Our starting design is a nanobody that sits across helices and loops of a Transposase IS200-like domain-containing protein from Armatimonadota.

The target: MQPRKKRKAYNDPGHAHELTFSCYRRLPLLNGDPARFKFLEVLDHARRECDFSVWAYVLMPEHVHLLIHPHQATYAIADILSAIKTDVARSELRRIEKNDPLLYRQLLVRERDGTHRRFWQSGGGYDRNLYTPQAIRASLAYIHENPLRRGLAGDMLDWPWSSARFYAGMADVVFECDPVPVPL

The starting nanobody: QVQLQESGGGVVGPGGSLRLACAFSGRTFSRAIKAWFRQTPGEERDFVAAIFTDGSFRSYGDFVEGRFTITRDNAKNTVNLQMNFLKPEDTADYYCAAFRFRPGDGGTGYWGQGTQVTVSS

This is the structural model for those sequences.
């Protein structure tokens, strides 16, 4: 029994995790296709390096939703997020510096130890453990419907930057999700 | 297996034009997103353009600024990149790719060997 919800992730064996994290100041730093391709490339690499499945995703202009399932009994969501966020941030900040100096200046952060550039909002974001088929199906639906709810597309399948096209069996799929071990 | 062969690179003056072509073989042409990337020494590959299977969606990198056009010919299994108003900053190795990130085997896509584009003053 958990006596009450804690603010950090619970790294329970066998649980899936619904994750949400945002760009710095919720700027639409993922609204360009170069950033989207880079994110999916990094996500693909991270699922192998950190040994987890990706069951669903959506790239929104200023934030990401993921549904993942770590394979090992001992894991840390913070390490998985770091593997994804660090590589994306490094690559995208370099690209923004070269191609959009005005945007690059907006990413400056002043802290006690100096000035830095940020791509992601600080903090771990949202992390919710899921362990029932019903919760997993609900998360998939939530993730895939996000572009429709936000008015970015008139149909889920018109947003190529979510896993909706993969589950619909369409040809134009950048990123294939891992098999989900429960009936959908 | 998928094989990708770029052609059409070369040397051109500023403001000039080049047309790159990428020939694909194998069944993955109709099922994979096709893209162009470019790379200068010491840099990561930059996204240039992508085109979906039926041509209904085209995407370009920020630096393209309307100067490049990606097209595909499904009957010939080719993808082309028309590059106009070339600048010295466009000098790079240009790679075509067919990619679909699949689980399990580290499949990051298929890449050609590249074709050099040089824009010299």
């Amino acid at each position: 029994m958990q006596p009450r919800k804690k603010r950090k992730a619970y790294n329970d064996p066998g649980h899936a995790h619904e994750l949400t994290f945002s760009c710095y100041r919720r700027l639409p730093l993922l609204n360009g296709d170069p950033a989207r391709f880079k994110f999916l490339e990094v996500l693909d690499h991270a699922r192998r390096e950190c040994d987890f499945s990706v069951w669903a995703y959506v790239l929104m202009p200023e934030h990401v939703h993921l549904l993942i399932h770590p394979h090992q009994a001992t894991y840390a969501i913070a390490d998985i997020l770091s593997a994804i966020k660090t590589d994306v941030a490094r690559s995208e900040l370099r690209r923004i510096e070269k191609n959009d100096p005005l945007l690059y200046r907006q990413l400056l952060v002043r802290e006690r130890d100096g000035t830095h550039r940020r791509f992601w909002q600080s903090g771990g974001g949202y992390d919710r453990n899921l362990y029932t088929p019903q919760a997993i199906r609900a998360s998939l639906a939530y993730i895939h419907e996000n572009p429709l709810r936000r008015g970015l597309a008139g149909d889920m399948l018109d947003w190529p930057w979510s896993s909706a096209r993969f589950y619909a069996g369409m040809a134009d799929v950048v990123f294939e999700c891992d098999p989900v071990p429960v009936p959908l | 297996q998928v094989q990708l062969q770029e052609s059409g690179g070369g040397v051109v003056g500023p403001g000039g034009s080049l047309r790159l072509a990428c020939a694909f073989s194998g069944r993955t042409f109709s099922r994979a997103i096709k893209a162009w990337f470019r790379q200068t020494p010491g840099e990561e590959r930059d996204f240039v353009a992508a085109i979906f299977t039926d041509g209904s969606f085209r995407s370009y990198g920020d630096f393209v600024e309307g100067r490049f056009t990606i097209t595909r010919d499904n009957a010939k299994n080719t993808v082309n990149l028309q590059m106009n108003f070339l600048k010295p900053e466009d000098t790079a190795d240009y790679y075509c790719a067919a990619f679909r990130f699949r689980p399990g085997d580290g499949g990051t896509g298929y890449w050609g060997q590249g074709t050099q584009v040089t824009v010299s003053s």

We number each chain sequentially, without an antibody scheme. The binder's CDR3 runs along target Val174 to Glu176, CDR2 faces target Pro160, Trp161 and Asp172, and framework carboxylates pair with target Arg94, Arg95 and Lys98. All our structures and binding outcomes are computed, not measured. We compare each mutant with the best design so far, the reference.

## Mutant 1: Phe57Asp

With Phe57Asp in CDR2, predicted affinity decreases. The ring lies against target Pro160 and Trp161, whereas aspartate forms a salt bridge with target Arg165. In this setting, the charge pair apparently fails to repay the lost packing.

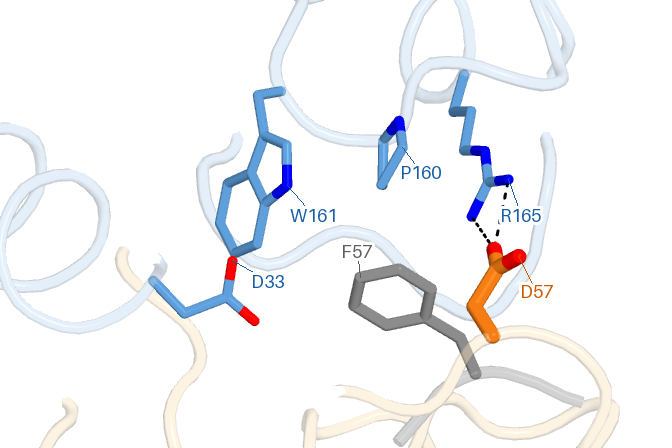
Phe57Asp, old side chain gray and new orange, with target Asp33, Pro160, Trp161 and Arg165 in blue. These views use one predicted model apiece and draw its polar contacts as dashes; the discussion ignores those that don't recur across predictions.

## Mutant 2: Phe101Tyr, Arg102Asn

In CDR3, Phe101Tyr with Arg102Asn underperforms in silico. Tyrosine keeps the backbone hydrogen bonds but loses touch with target Leu40. Asparagine still meets target Glu176, though without a positive charge to complement it. This pair alone cannot tell us which change is responsible.

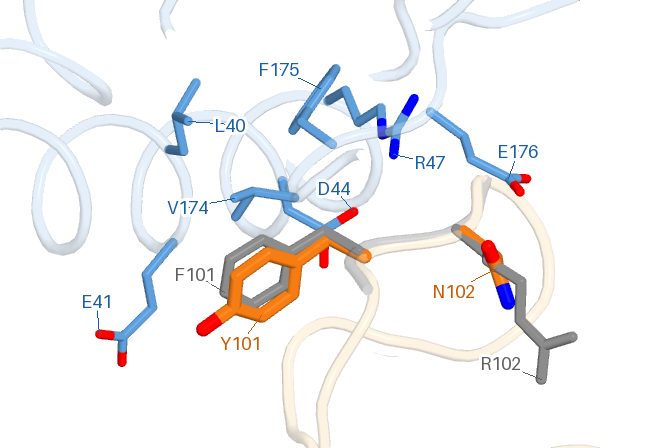
Phe101Tyr and Arg102Asn with target Leu40, Val174 and Glu176.

## Mutant 3: Ser59Arg

Ser59Arg in CDR2 is predicted to be harmful. A hydrogen bond to target Asp33 becomes a salt bridge, but the arginine also approaches target Arg36, and binder Asp62 loses its bridge to target Arg95. Those costs may outweigh the gain.

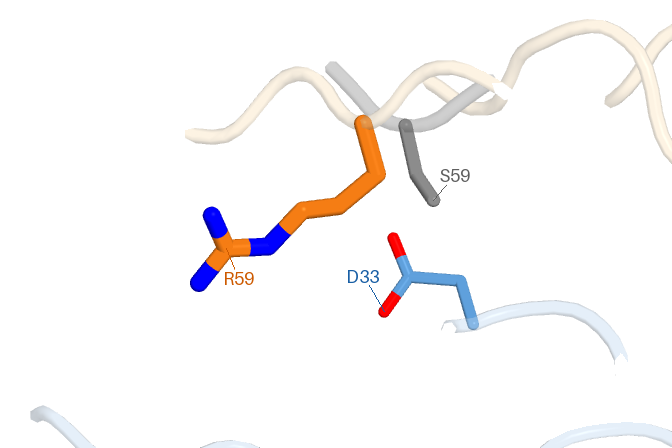
Ser59Arg with target Asp33.

## Mutant 4: Phe52Val, Ser59Pro

Combine Phe52Val and Ser59Pro in CDR2, and the modelled interface deteriorates. Valine cannot reach target Pro160, proline gives up the hydrogen bond to target Asp33, and binder Thr53 loses its backbone bond to target Asp172. Any of these losses could matter.

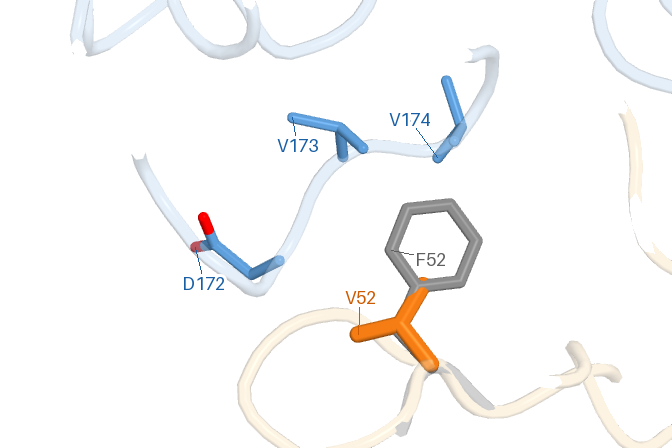
Phe52Val with target Asp172 to Val174, the old binder laid onto the new pose.

## Mutant 5: Gly107Thr

Gly107Thr in CDR3 is predicted to be harmless. Glycine only grazes target Asp44 and Arg48, and threonine finds no lasting partner, so little seems at stake. As with any tie, we keep the reference.

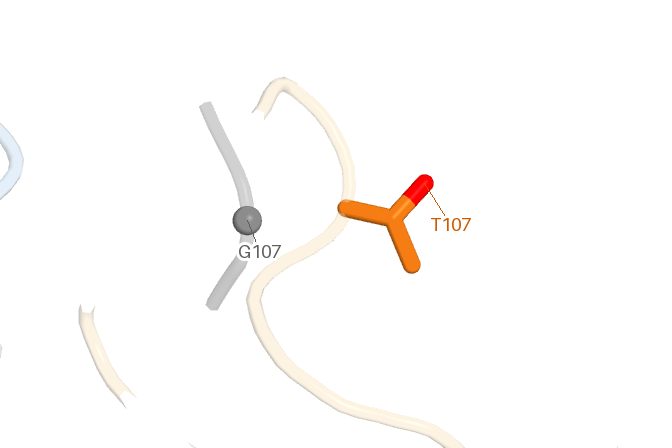
Gly107Thr, with no target residue near enough to draw.

## Mutant 6: Phe52Val, Phe57His, Phe99Val, Arg100Gly

Together, Phe52Val, Phe57His, Phe99Val and Arg100Gly leave predicted affinity about the same. CDR2 loses its packing against target Pro160 and Trp161, and CDR3 its salt bridge to target Glu176. Binder Val99 still touches target Phe37, and binder Arg31 gains a backbone bond to target Asp172. The contacts do not really explain such tolerance.

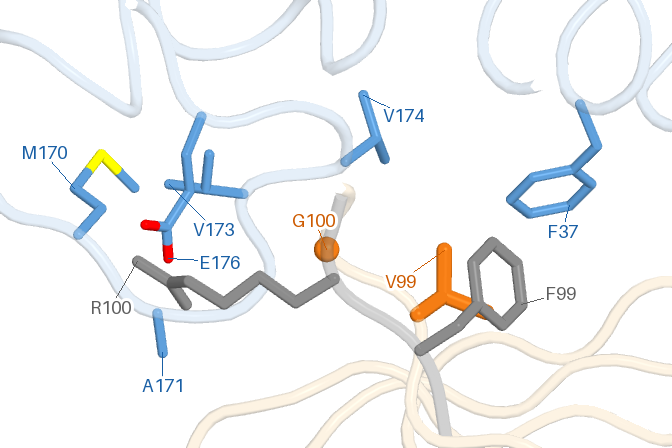
Arg100Gly and Phe99Val with target Phe37, Ala171, Val174 and Glu176.

## Mutant 7: Phe52Tyr

Phe52Tyr makes the nanobody less likely to bind, by the model. This CDR2 ring stays against target Asp172 but leaves Pro160, perhaps shifting to accommodate its new hydroxyl.

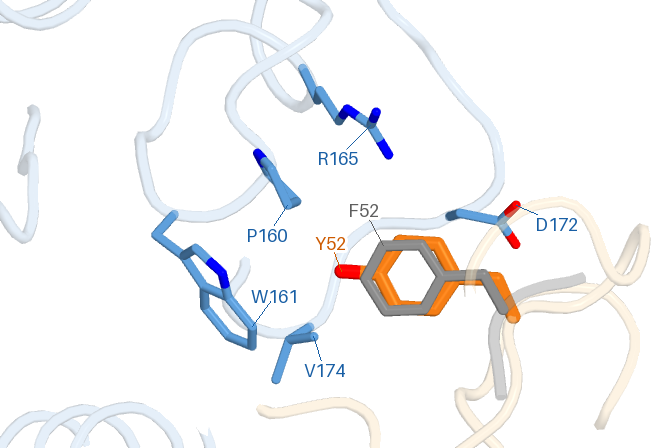
Phe52Tyr with target Pro160, Trp161 and Asp172.

## Mutant 8: Phe101Tyr

With Phe101Tyr alone, predicted affinity increases, and we have a new reference. The ring keeps target Leu40, Glu41, Asp44, Val174 and Phe175 as neighbours, and the backbone bonds persist. No new contact explains the gain, though a hydroxyl may suit this partly polar site. Looking back, Arg102Asn is the likely liability in mutant 2.

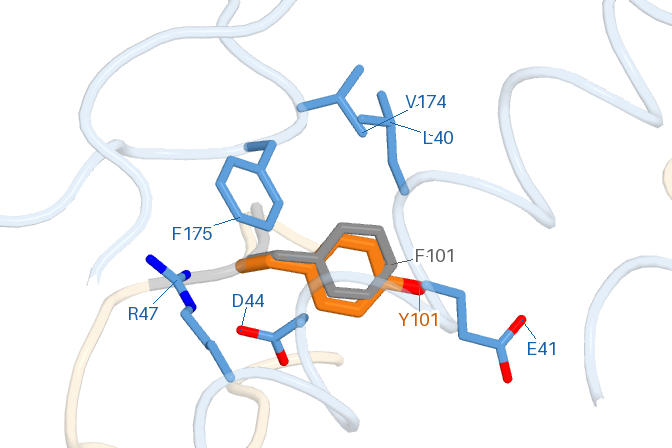
Phe101Tyr with target Leu40, Glu41, Asp44 and Phe175.

## Mutant 9: Gly109Ile

Gly109Ile in CDR3 outperforms in silico and is carried forward. Glycine has no stable target contact, and isoleucine just brushes target Glu41. That is a thin explanation, so the branched residue may also help by restricting the loop's flexibility.

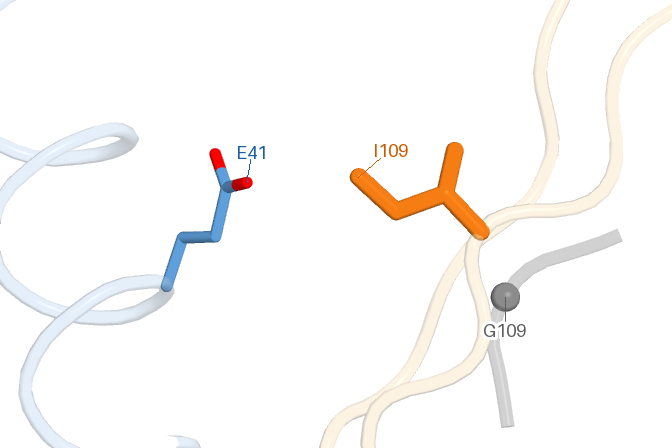
Gly109Ile with target Glu41.

## Mutant 10: Phe52Trp, Asp54Arg, Ser59Val, Ile109Arg

With Phe52Trp, Asp54Arg, Ser59Val and Ile109Arg, predicted affinity decreases sharply. The model cannot place this binder reliably, so we have no new contacts to read. Tryptophan might crowd target Pro160, and valine lacks the hydroxyl that bonds to target Asp33, but we cannot single out a cause.

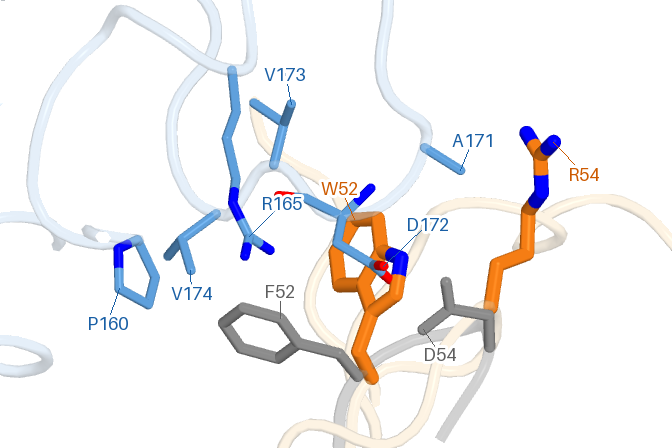
Phe52Trp and Asp54Arg laid onto the earlier design's pose, with target Pro160, Arg165 and Asp172.

## Mutant 11: Pro103Arg

Pro103Arg in CDR3 performs on a par with the reference in silico. Proline rests against target Arg47, Glu176 and Asp178. Arginine bridges to Asp178 and bonds to the backbone of the target's own Phe52, but repulsion from Arg47 may cancel the benefit.

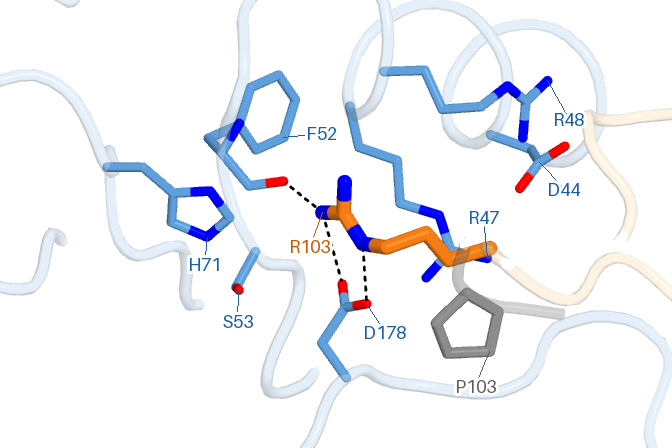
Pro103Arg with target Arg47, Phe52 and Asp178.

## Mutant 12: Ile33Thr, Phe57Asp

Pair Ile33Thr in CDR1 with Phe57Asp, and the modelled interface improves, so both join the reference. Binder position 33 switches from target Val174 to Phe37. Asp57 again trades packing for a bridge to target Arg165, despite nearby target Asp172.

This time, though, binder Phe52 picks up target Phe37 and Trp161, possibly replacing the lost packing. Remember that Phe57Asp underperforms in the starting design: its effect seems to depend on the residues around it.

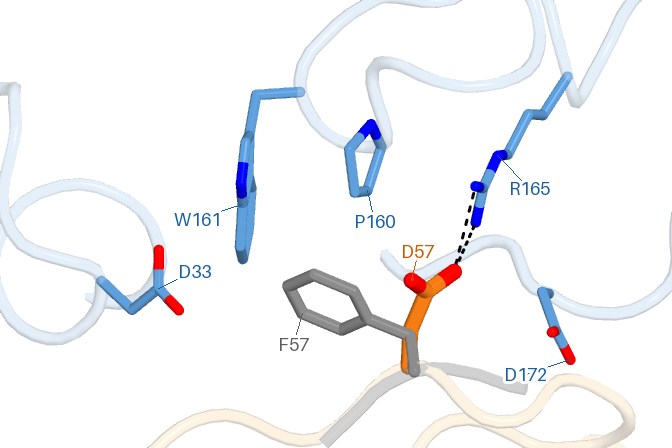
Phe57Asp with target Pro160, Trp161, Arg165 and Asp172.

## Mutant 13: Ala32Tyr, Lys34Ile, Thr53Ala, Asp54Thr

The combination of Ala32Tyr, Lys34Ile, Thr53Ala and Asp54Thr is predicted to be helpful and becomes our reference. Neither CDR1 position, 32 or 34, engages the target steadily before or after. In CDR2, Ala53 lets go of target Ala171 but keeps its backbone bond to Asp172, while Thr54 offers that aspartate a hydrogen bond in place of a negative charge. This is a plausible source of the gain, although the four changes are not separated.

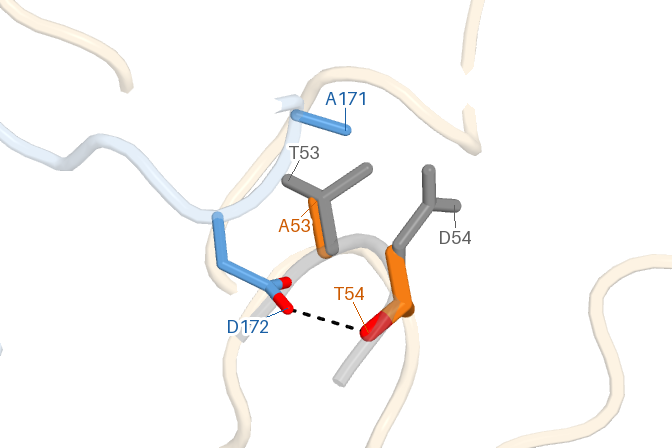
Thr53Ala and Asp54Thr with target Ala171 and Asp172.

## Mutant 14: Ala53Arg

Ala53Arg leaves the nanobody about as likely to bind, by the model. Arginine reaches from CDR2 to the backbone of target Ala171 and Val173 and bridges to Glu176. The cost of immobilizing a long side chain may offset these extra bonds.

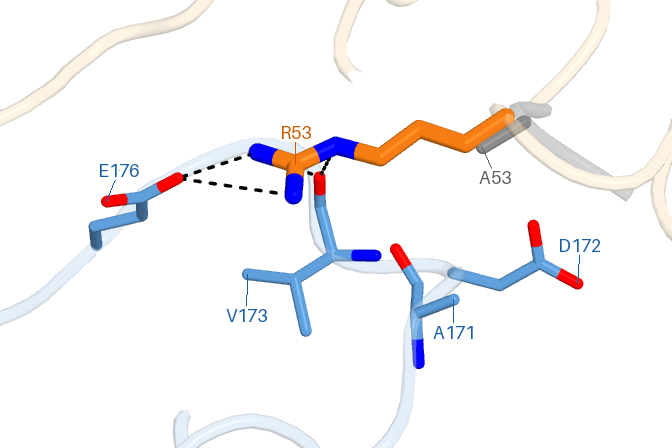
Ala53Arg with target Ala171, Val173 and Glu176.

## Mutant 15: Gly55Glu

Gly55Glu in CDR2 underperforms in silico. Glycine lightly touches target Asp172, while glutamate makes no lasting contact. A negative charge may be unwelcome so near that aspartate, or the loop may need glycine's flexibility.

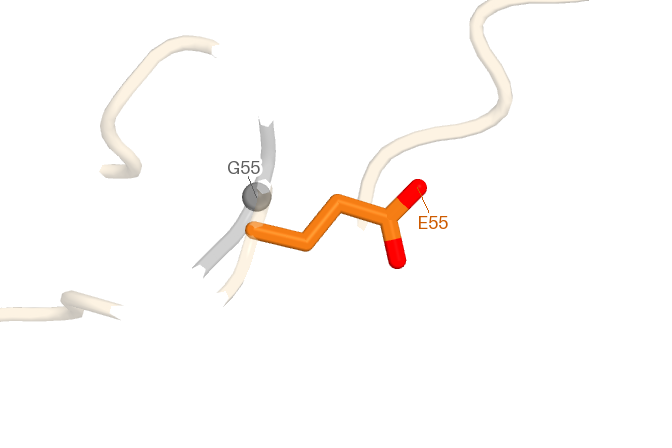
Gly55Glu, with no target residue near enough to draw.

## Mutant 16: Arg100Lys

Arg100Lys in CDR3 is predicted to be harmless. Lysine preserves the salt bridge to target Glu176 and the bond to the Ala171 backbone, adding one to Val173. Either cation seems to serve.

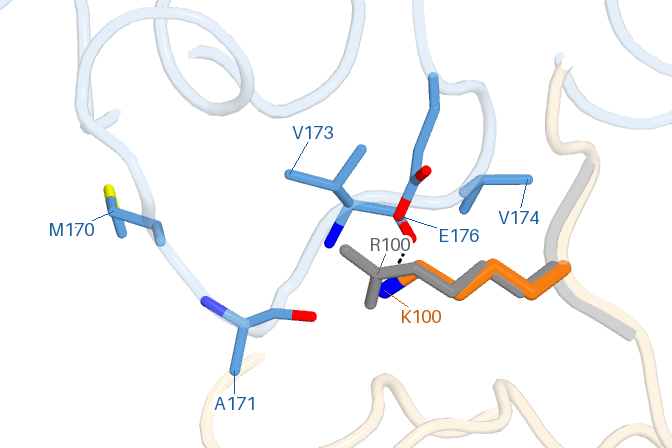
Arg100Lys with target Ala171, Val173 and Glu176.

## Mutant 17: Gly106Asp

With Gly106Asp in CDR3, predicted affinity holds roughly steady. A glancing contact with target Arg48 becomes a hydrogen bond, but through the binder's backbone. The new carboxylate forms no salt bridge, which may be why it adds little.

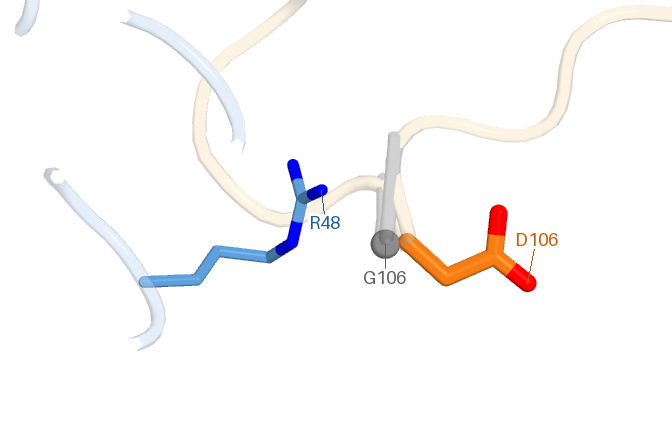
Gly106Asp with target Arg48.

## Mutant 18: Thr54Ser, Ile109Arg

Thr54Ser with Ile109Arg roughly matches the reference in silico. Serine loses some packing but keeps both hydrogen bonds to target Asp172, and arginine swaps packing against target Glu41 for a salt bridge. Overall, it looks like an even trade.

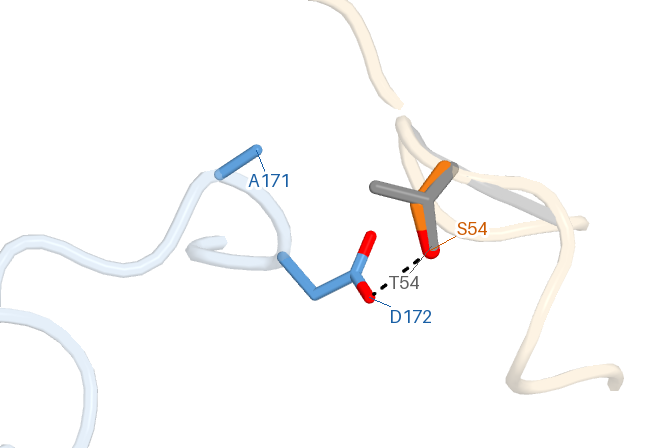
Thr54Ser with target Ala171 and Asp172.

## What this target wants

Our best design is mutant 13, with a confidently modelled interface and far better predicted binding than the start. It carries Ala32Tyr, Ile33Thr, Lys34Ile, Thr53Ala, Asp54Thr, Phe57Asp, Phe101Tyr and Gly109Ile.

Its sequence: QVQLQESGGGVVGPGGSLRLACAFSGRTFSRYTIAWFRQTPGEERDFVAAIFATGSDRSYGDFVEGRFTITRDNAKNTVNLQMNFLKPEDTADYYCAAFRYRPGDGGTIYWGQGTQVTVSS

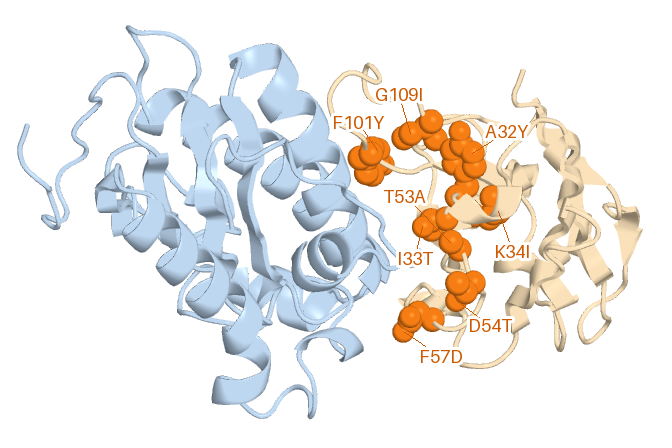
The final complex, target pale blue and binder pale orange, with side chains that differ from the start as orange spheres.

So what do the predictions favor? In the binder's CDR3, they favor tyrosine at 101, its backbone paired with target Val174 and Glu176, arginine at 102, and isoleucine over glycine at 109. In CDR2, they favor phenylalanine at 52 against the target's hydrophobic patch, and small hydroxyl side chains at 54 and 59 facing target Asp172 and Asp33. Binder Asp57 is favored in the later design alongside Thr33, but not as a lone change to the start. The acidic framework still pairs with the target's basic helix, though no mutant tests it.

The predictions argue against tyrosine at binder position 52, glutamate at 55 and arginine at 59. They also give us little reason to chase salt bridges: arginines at 53, 59 and 103 each make one, and none raises predicted affinity.